Binder design against an SMI1/KNR4 family protein

The starting design is a 68-residue minibinder with three helices and a short tail, lying mainly with its third helix against the target, an SMI1/KNR4 family protein from Polyangia. All structures and binding effects described here come from computation, and none has been measured.

Target sequence: MAKNRIYAACEAMDDDFNFFRGGPPGAAAIAALEAELGRPLPPGHRELVAAAGCVAVVANDKVWPAPQAYEIRPRWQMIRGLELFGVAPSGHPLELAGKRAELVELTEDEDLIPLGKVIGVNRWLCADVDGDVQWWEQDEGAFVDGVVEAVEEFLDQLAKDKQKIKKEGVQRS

Starting binder: NDEEAEELVKAVIEQLDELFRSGGTTEEALEVFNKGVKQLEEIVNPAVSSKYKDQLIIRLFERGLFRR

Along the third helix, the binder's Lys53 and Asp54 form salt bridges with the target's Glu102 and Lys117, while Ile57, Ile58 and Phe61 meet nonpolar target side chains. The second helix and the tail rest against the target loop that carries Pro93, and the first helix reaches the target's Tyr70. Each design below edits the template, meaning the best binder up to that point, and is compared with it.

1. In the third helix, this design has arginine in place of Ala47, glutamate in place of Lys53, threonine in place of Ile57 and isoleucine in place of Phe61. Ala47 grazes the target's Leu106 and Asn122, Lys53 pairs with its Glu102, Ile57 touches its Pro93, and Phe61 meets its Phe20, Ala56 and Leu94. Is the binder predicted to hold on more firmly? Result: No, about as firmly, so the template stays. Arg47 forms a salt bridge with the target's Asp139, but Glu53 faces a like charge and Ile61 keeps only the Phe20 contact. Gains and losses may cancel.

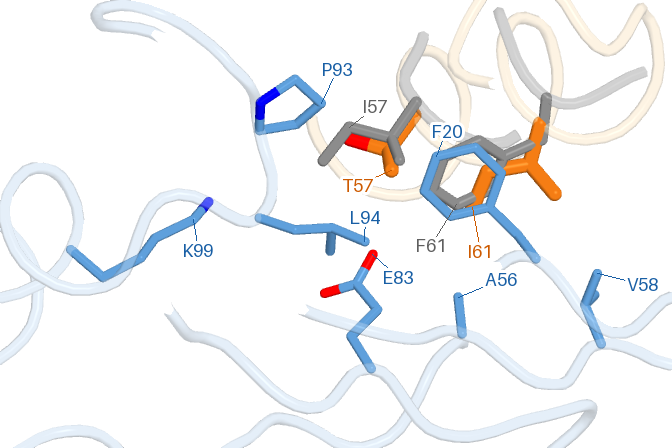
Isoleucine in place of Phe61 and threonine in place of Ile57 near the target's Phe20, Ala56, Pro93 and Leu94, with old side chains gray, new ones orange and target residues blue. The close-ups each come from a single predicted structure, whose polar contacts are dashed; the discussion ignores those that don't recur across predictions.

2. The tail's Arg68 makes no lasting contact with the target. Does asparagine in place of Arg68 help, hurt or leave predicted binding unchanged? Result: Neutral, and the edit is dropped. Asn68 finds no partner either, which probably explains why losing the charge matters little.

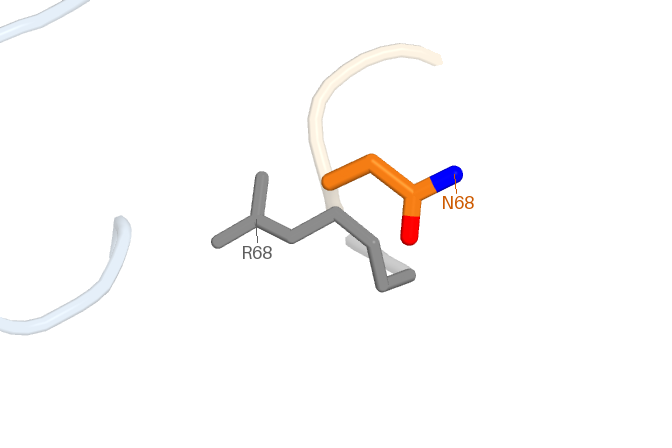
Asparagine in place of Arg68, with the old binder overlaid on the new pose and no target residue near enough to draw.

3. Glu6, in the first helix, leans on the target's Tyr70. With leucine in place of Glu6, is predicted binding better or worse? Result: About the same, and the template stands. Leu6 lies against the same ring, suggesting that this contact does not need a charge.

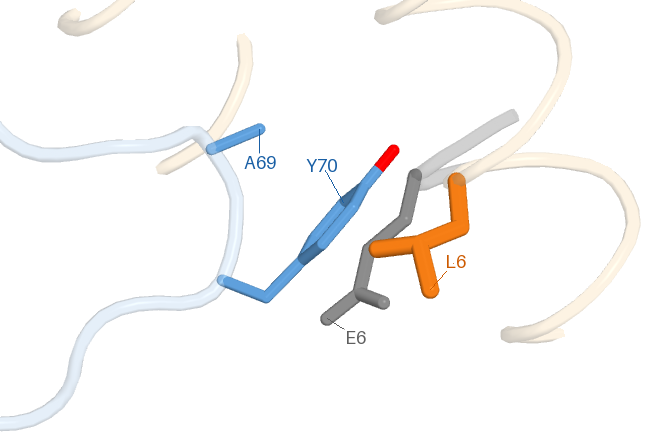
Leucine in place of Glu6, beside the target's Ala69 and Tyr70.

4. The ring of the binder's Phe61 sits among the target's Phe20, Ala56 and Leu94. Would serine in place of Phe61 give a firmer predicted hold? Result: No, a weaker one, and Phe61 stays. The binder can no longer be placed reliably, so its contacts are unknown. A small polar side chain probably leaves this greasy patch uncovered, whereas isoleucine in design 1 still covers part of it.

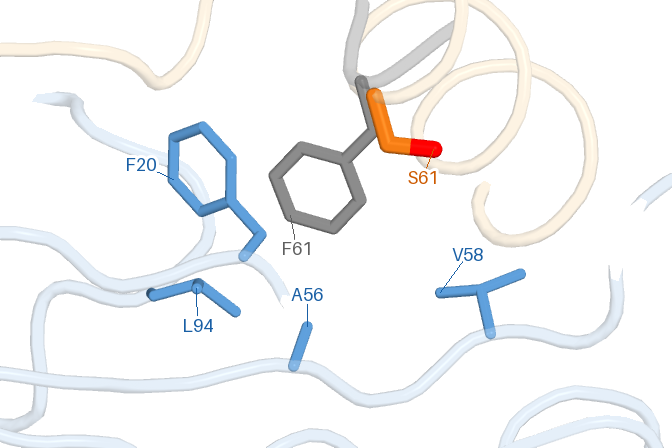
Serine in place of Phe61, with the target's Phe20, Ala56, Val58 and Leu94.

5. Leu60, in the third helix, only brushes the target's Pro93. How does valine in place of Leu60 rate for predicted binding? Result: Neutral, so it is not kept. The shorter Val60 loses that faint touch, while the binder's Leu30 gains contact with the target's His92. Position 60 seems to contribute little directly.

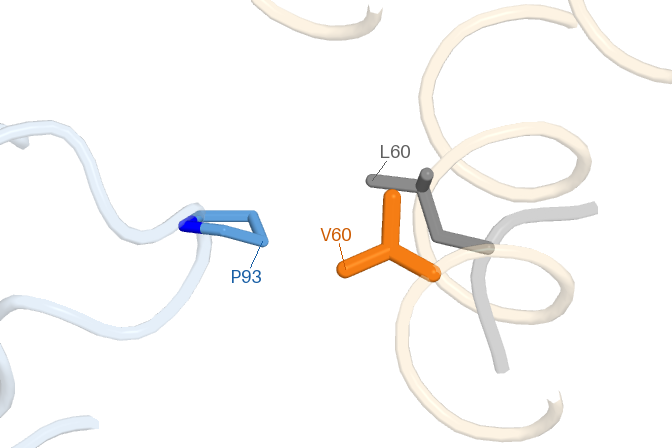
Valine in place of Leu60, near the target's Pro93.

6. This design has aspartate in place of Glu6, shortening the binder side chain that touches the target's Tyr70. Should it bind better or worse than the template? Result: Neither; the prediction is about level, and Glu6 remains. Asp6 touches the neighboring Ala69 of the target instead, so this loop appears to accept varied partners.

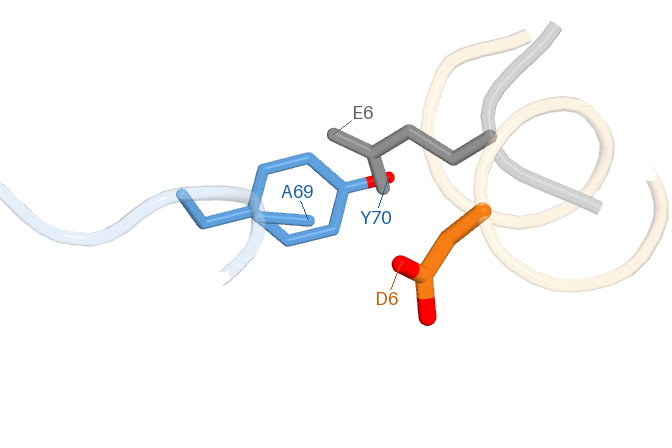
Aspartate in place of Glu6, with the target's Ala69 and Tyr70.

7. Phe33, in the second helix, rests on the target's Pro93, and the binder's Lys53 pairs with the target's Glu102. With isoleucine in place of Phe33 and histidine in place of Lys53, is a firmer hold expected? Result: No, a weaker one, and both edits are discarded. No trustworthy pose emerges. Losing either the ring contact or the salt bridge could be responsible, and this design cannot separate them.

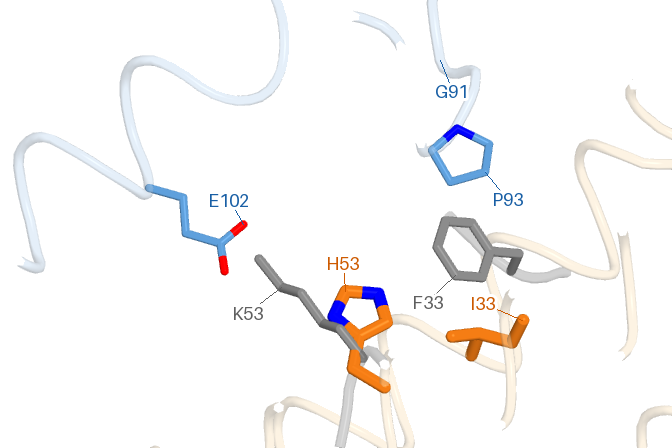
Isoleucine in place of Phe33 and histidine in place of Lys53, with the target's Gly91, Pro93 and Glu102.

8. In the tail, Phe66 contacts the target's His92 and Pro93, while Arg67 skims its Phe19, Phe20 and Arg21. What is the predicted effect of tyrosine in place of Phe66 with phenylalanine in place of Arg67? Result: Neutral, leaving the template as it is. Tyr66 loses steady contact, but Phe67 settles against the target's His92. One ring may partly stand in for the other.

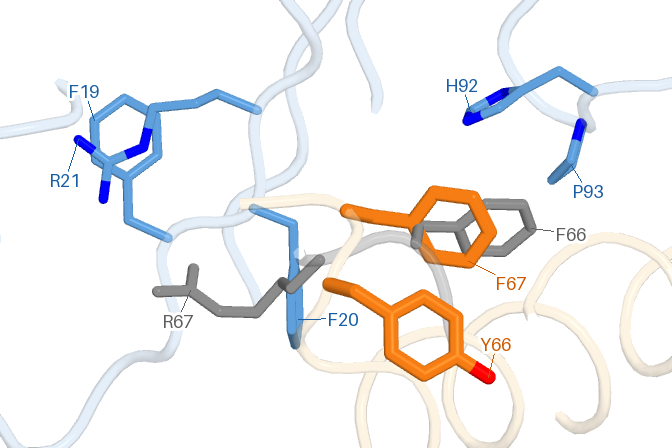
Tyrosine in place of Phe66 and phenylalanine in place of Arg67, near the target's Phe20, His92 and Pro93.

9. The binder's Glu6 and Ile57 touch the target's Tyr70 and Pro93, respectively. Is a design with methionine in place of Glu6 and phenylalanine in place of Ile57 predicted to bind better or worse? Result: About the same, and neither edit is kept. Met6 spans the target's Ala69 and Tyr70, and Phe57 spreads over its Ala56, Glu83, Pro93, Leu94 and Ile119. However, the binder's Phe61 loses Ala56, so the two rings may compete for one surface.

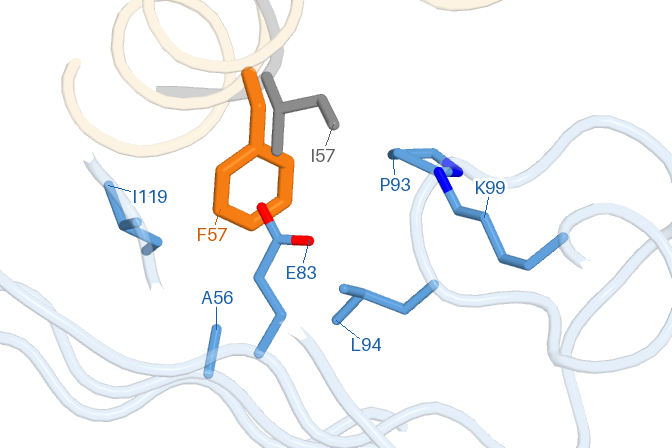
Phenylalanine in place of Ile57, among the target's Ala56, Glu83, Pro93, Leu94 and Ile119.

10. Asn34, in the second helix, hydrogen-bonds to the backbone of the target's Gly91. Would tryptophan in place of Asn34 make the modelled hold firmer? Result: Yes, and this design becomes the template. Trp34 keeps the hydrogen bond and also lies against the target's Gly91 and Pro93. The likely advantage is that an indole offers both a donor and a broad face to cover the loop.

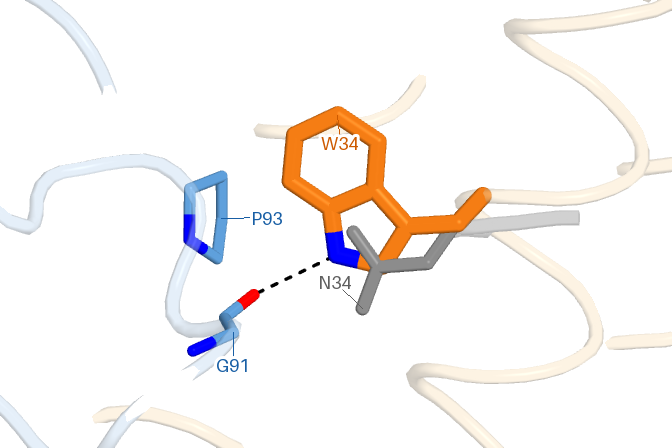
Tryptophan in place of Asn34, beside the target's Gly91 and Pro93.

11. In the third helix, Ser50 hydrogen-bonds to the target's Lys117, and Glu62 sits near its similarly charged Asp61. How do asparagine in place of Ser50 and serine in place of Glu62 rate together? Result: They hurt predicted binding and are dropped. Asn50 keeps the hydrogen bond and adds contact with the target's Asn122, while Ser62 just grazes its Phe20. With a repulsion apparently removed, the contacts do not explain the loss.

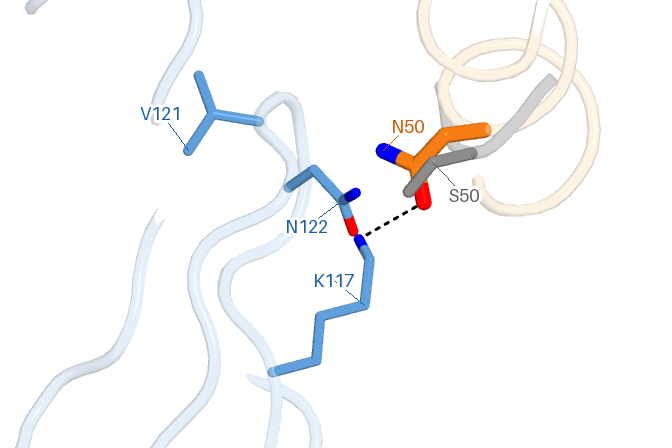
Asparagine in place of Ser50, with the target's Lys117, Val121 and Asn122.

12. Lys51, in the third helix, makes only glancing contact with the target's Gln68, Ala69 and Met78. Is leucine in place of Lys51 expected to bind better or worse? Result: Better, and it joins the template. Leu51 nestles against the target's Val121 and Asn122. The binder's Pro46 gains contact with the target's Glu105 and Leu106, and the backbone of Ala47 bonds to the target's Asn122, although Ser50 loses its bond to Lys117. A compact nonpolar side chain probably seats this end of the helix more snugly.

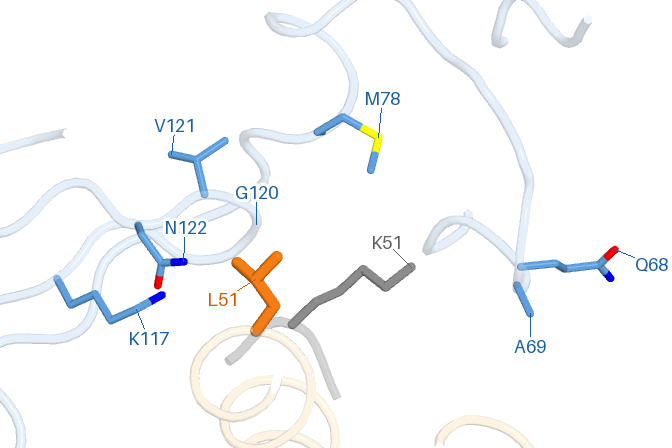
Leucine in place of Lys51, with the target's Gln68, Ala69, Val121 and Asn122.

13. The tail's Phe66 touches the target's His92 and Pro93, and in this template Arg68 hydrogen-bonds to the target's Asn18 and Arg21 and lies against its Phe20. With leucine in place of Phe66 and asparagine in place of Arg68, is the predicted hold firmer? Result: Yes, and both edits carry forward. Leu66 keeps the ring's partners, while Asn68 has no stable contact. The contacts do not explain the gain. Asn68 alone is neutral in design 2, but on a different template, so the credit stays with the pair.

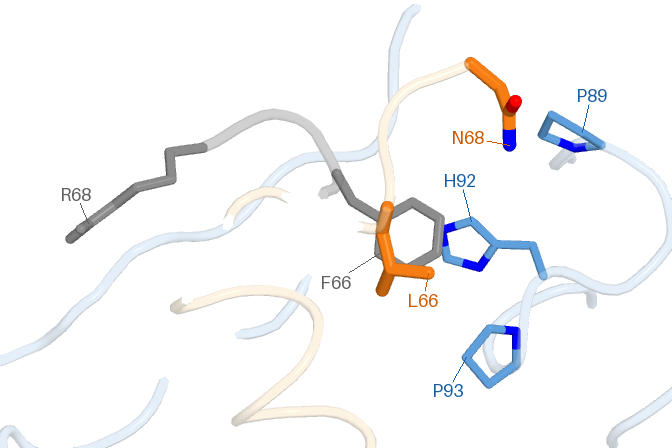
Leucine in place of Phe66 and asparagine in place of Arg68 near the target's Pro89, His92 and Pro93, with the old binder overlaid on the new pose.

14. This design has valine in place of Glu6, asparagine in place of Trp34, threonine in place of Ile57 and asparagine in place of Glu62. In that order, the old residues lie by the target's Ala69, its Gly91 and Pro93, its Pro93 and Leu94, and its like-charged Asp61. Does the set help or hurt? Result: It helps predicted binding, and all four edits enter the template. The binder settles into a somewhat different position. Val6 and Thr57 make little contact, and Asn34 retains the bond to the target's Gly91. Asn62 hydrogen-bonds to the target's Asn18, Asp61 and Ala59 backbone. Trading repulsion for hydrogen bonds is a plausible reason, though no edit is isolated.

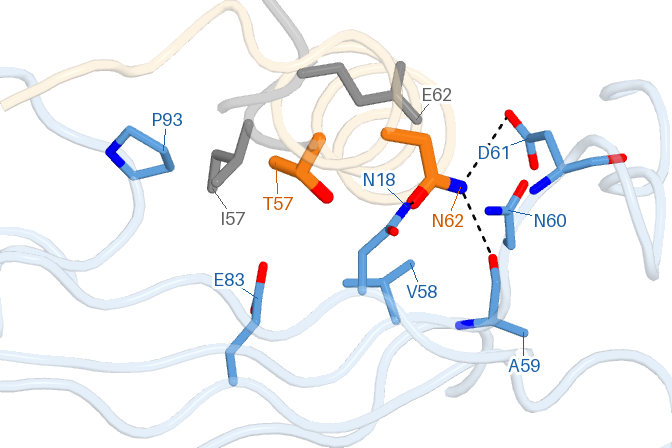
Asparagine in place of Glu62 and threonine in place of Ile57, with the target's Asn18, Ala59, Asp61, Glu83 and Pro93.

15. The binder's Ala47 bonds through its backbone to the target's Asn122, and the tail's Leu66 contacts the target's Phe20 and Pro93. With arginine in place of Ala47 and alanine in place of Leu66, is predicted binding better or worse? Result: Far worse, and the template stays. Arg47 keeps the backbone bond, contacts the target's Leu106 and forms a salt bridge with its Asp139. Ala66 reaches only the target's Asn18, and the binder's Leu51 and Phe61 each lose a contact. Since Arg47 also appears in the neutral design 1, lost bulk at position 66 is the likelier cause, though unproven.

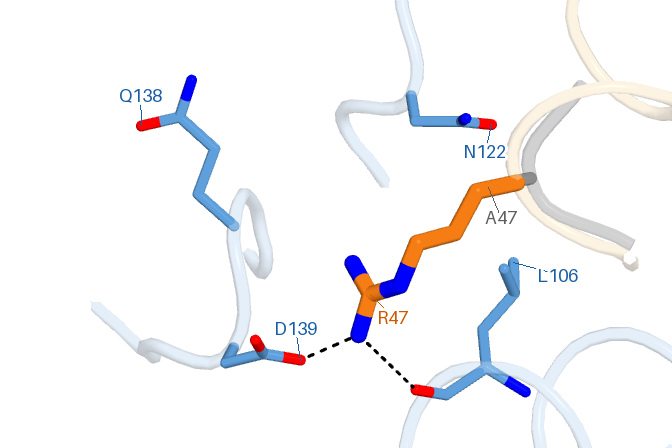
Arginine in place of Ala47, with the target's Leu106, Asn122 and Asp139.

16. Lys10, in the first helix, has no regular partner, while the binder's Ile58 lies against the target's Arg80 and Ile119. Would glutamate in place of Lys10 and serine in place of Ile58 give a firmer modelled hold? Result: Yes, and both are carried forward. Glu10 only skims the target's Tyr70, but Ser58 hydrogen-bonds to its Arg80. The binder's Thr57 gains a bond to the target's Glu83, and Val6 and Gln55 reach the target's Ala69. Small hydroxyl side chains may suit this charged patch, although the two edits are not tested apart.

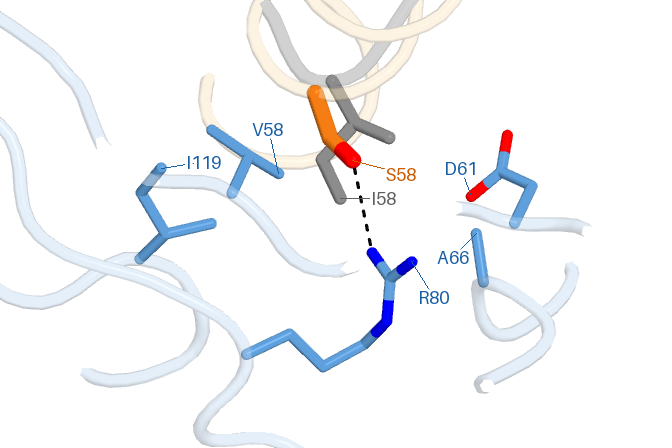
Serine in place of Ile58, with the target's Val58, Asp61, Arg80 and Ile119.

17. The binder's Phe33 still rests on the target's Pro93. How does isoleucine in place of Phe33, on its own, rate? Result: It hurts predicted binding greatly, and Phe33 stays. Ile33 makes no lasting contact. Although the binder's Leu30 now touches the target's Pro93, Leu66 loses it and Asn34 no longer lies snugly against the target's Gly91. The flat ring probably anchors the binder on this loop, which also fits design 7.

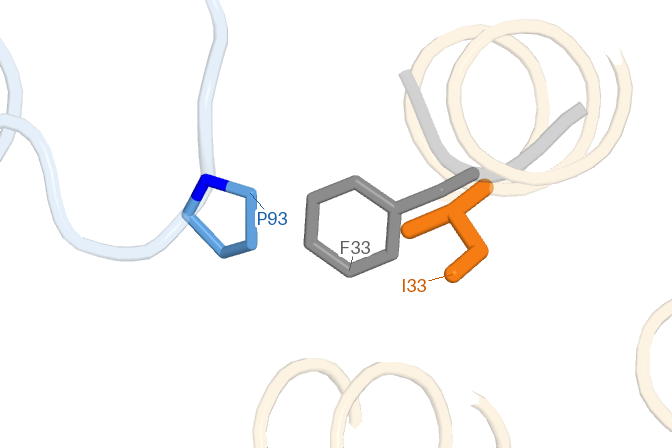
Isoleucine in place of Phe33, beside the target's Pro93.

18. The backbone of the binder's Ala47 bonds to the target's Asn122, and Phe61 covers the target's Phe20, Ala56, Val58 and Leu94. With glycine in place of Ala47 and leucine in place of Phe61, is predicted binding better or worse? Result: About the same, so the template stands. Gly47 preserves the bond, which needs no side chain, and Leu61 keeps every partner but Leu94. Together with designs 1 and 4, this suggests that position 61 needs nonpolar bulk more than a ring.

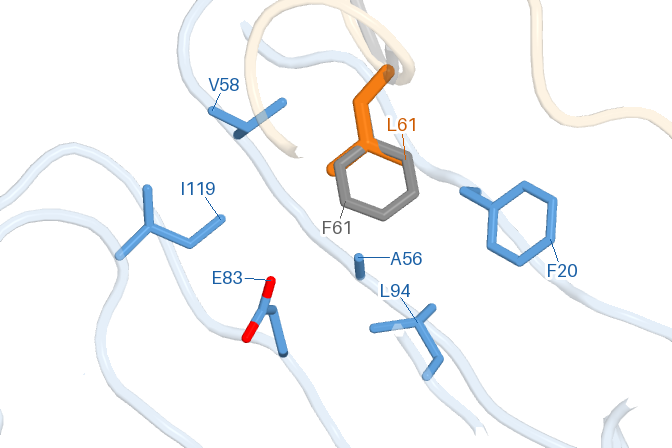
Leucine in place of Phe61, with the target's Phe20, Ala56, Val58 and Leu94.

The best binder overall is design 16, predicted to bind far better than the starting design and modelled with a confident interface. It differs from the start at Val6, Glu10, Leu51, Thr57, Ser58, Asn62, Leu66 and Asn68.

Final binder: NDEEAVELVEAVIEQLDELFRSGGTTEEALEVFNKGVKQLEEIVNPAVSSLYKDQLTSRLFNRGLLRN

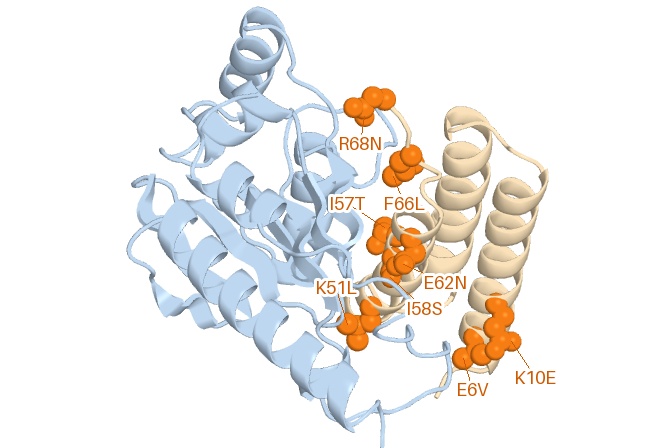
The whole final complex, with the target pale blue, the binder pale orange and side chains that differ from the start as orange spheres.

The predictions favor nonpolar cover for the target's Pro93 loop and the patch around its Phe20. On the binder, that means phenylalanine at 33, a large nonpolar residue at 61 and probably leucine at 66. They also favor leucine at 51, against the target's Val121 and Asn122. At binder position 34, both asparagine and tryptophan bond to the target's Gly91 backbone; tryptophan helps as a single edit, but the best design does without it.

Around these anchors, the favored designs use small neutral polar residues: Thr57 for the target's Glu83, Ser58 for its Arg80 and Asn62 for its Asn18 and Asp61. Each arrives with other edits, so its individual worth is uncertain. The binder's Lys53 and Asp54 keep their salt bridges to the target's Glu102 and Lys117, while positions 6 and 60 look tolerant.

The predictions argue against isoleucine at 33, serine at 61 and, less certainly, alanine at 66. An added salt bridge from binder position 47 brings no predicted gain in either combination tried, and appears unable to make up for lost nonpolar contact.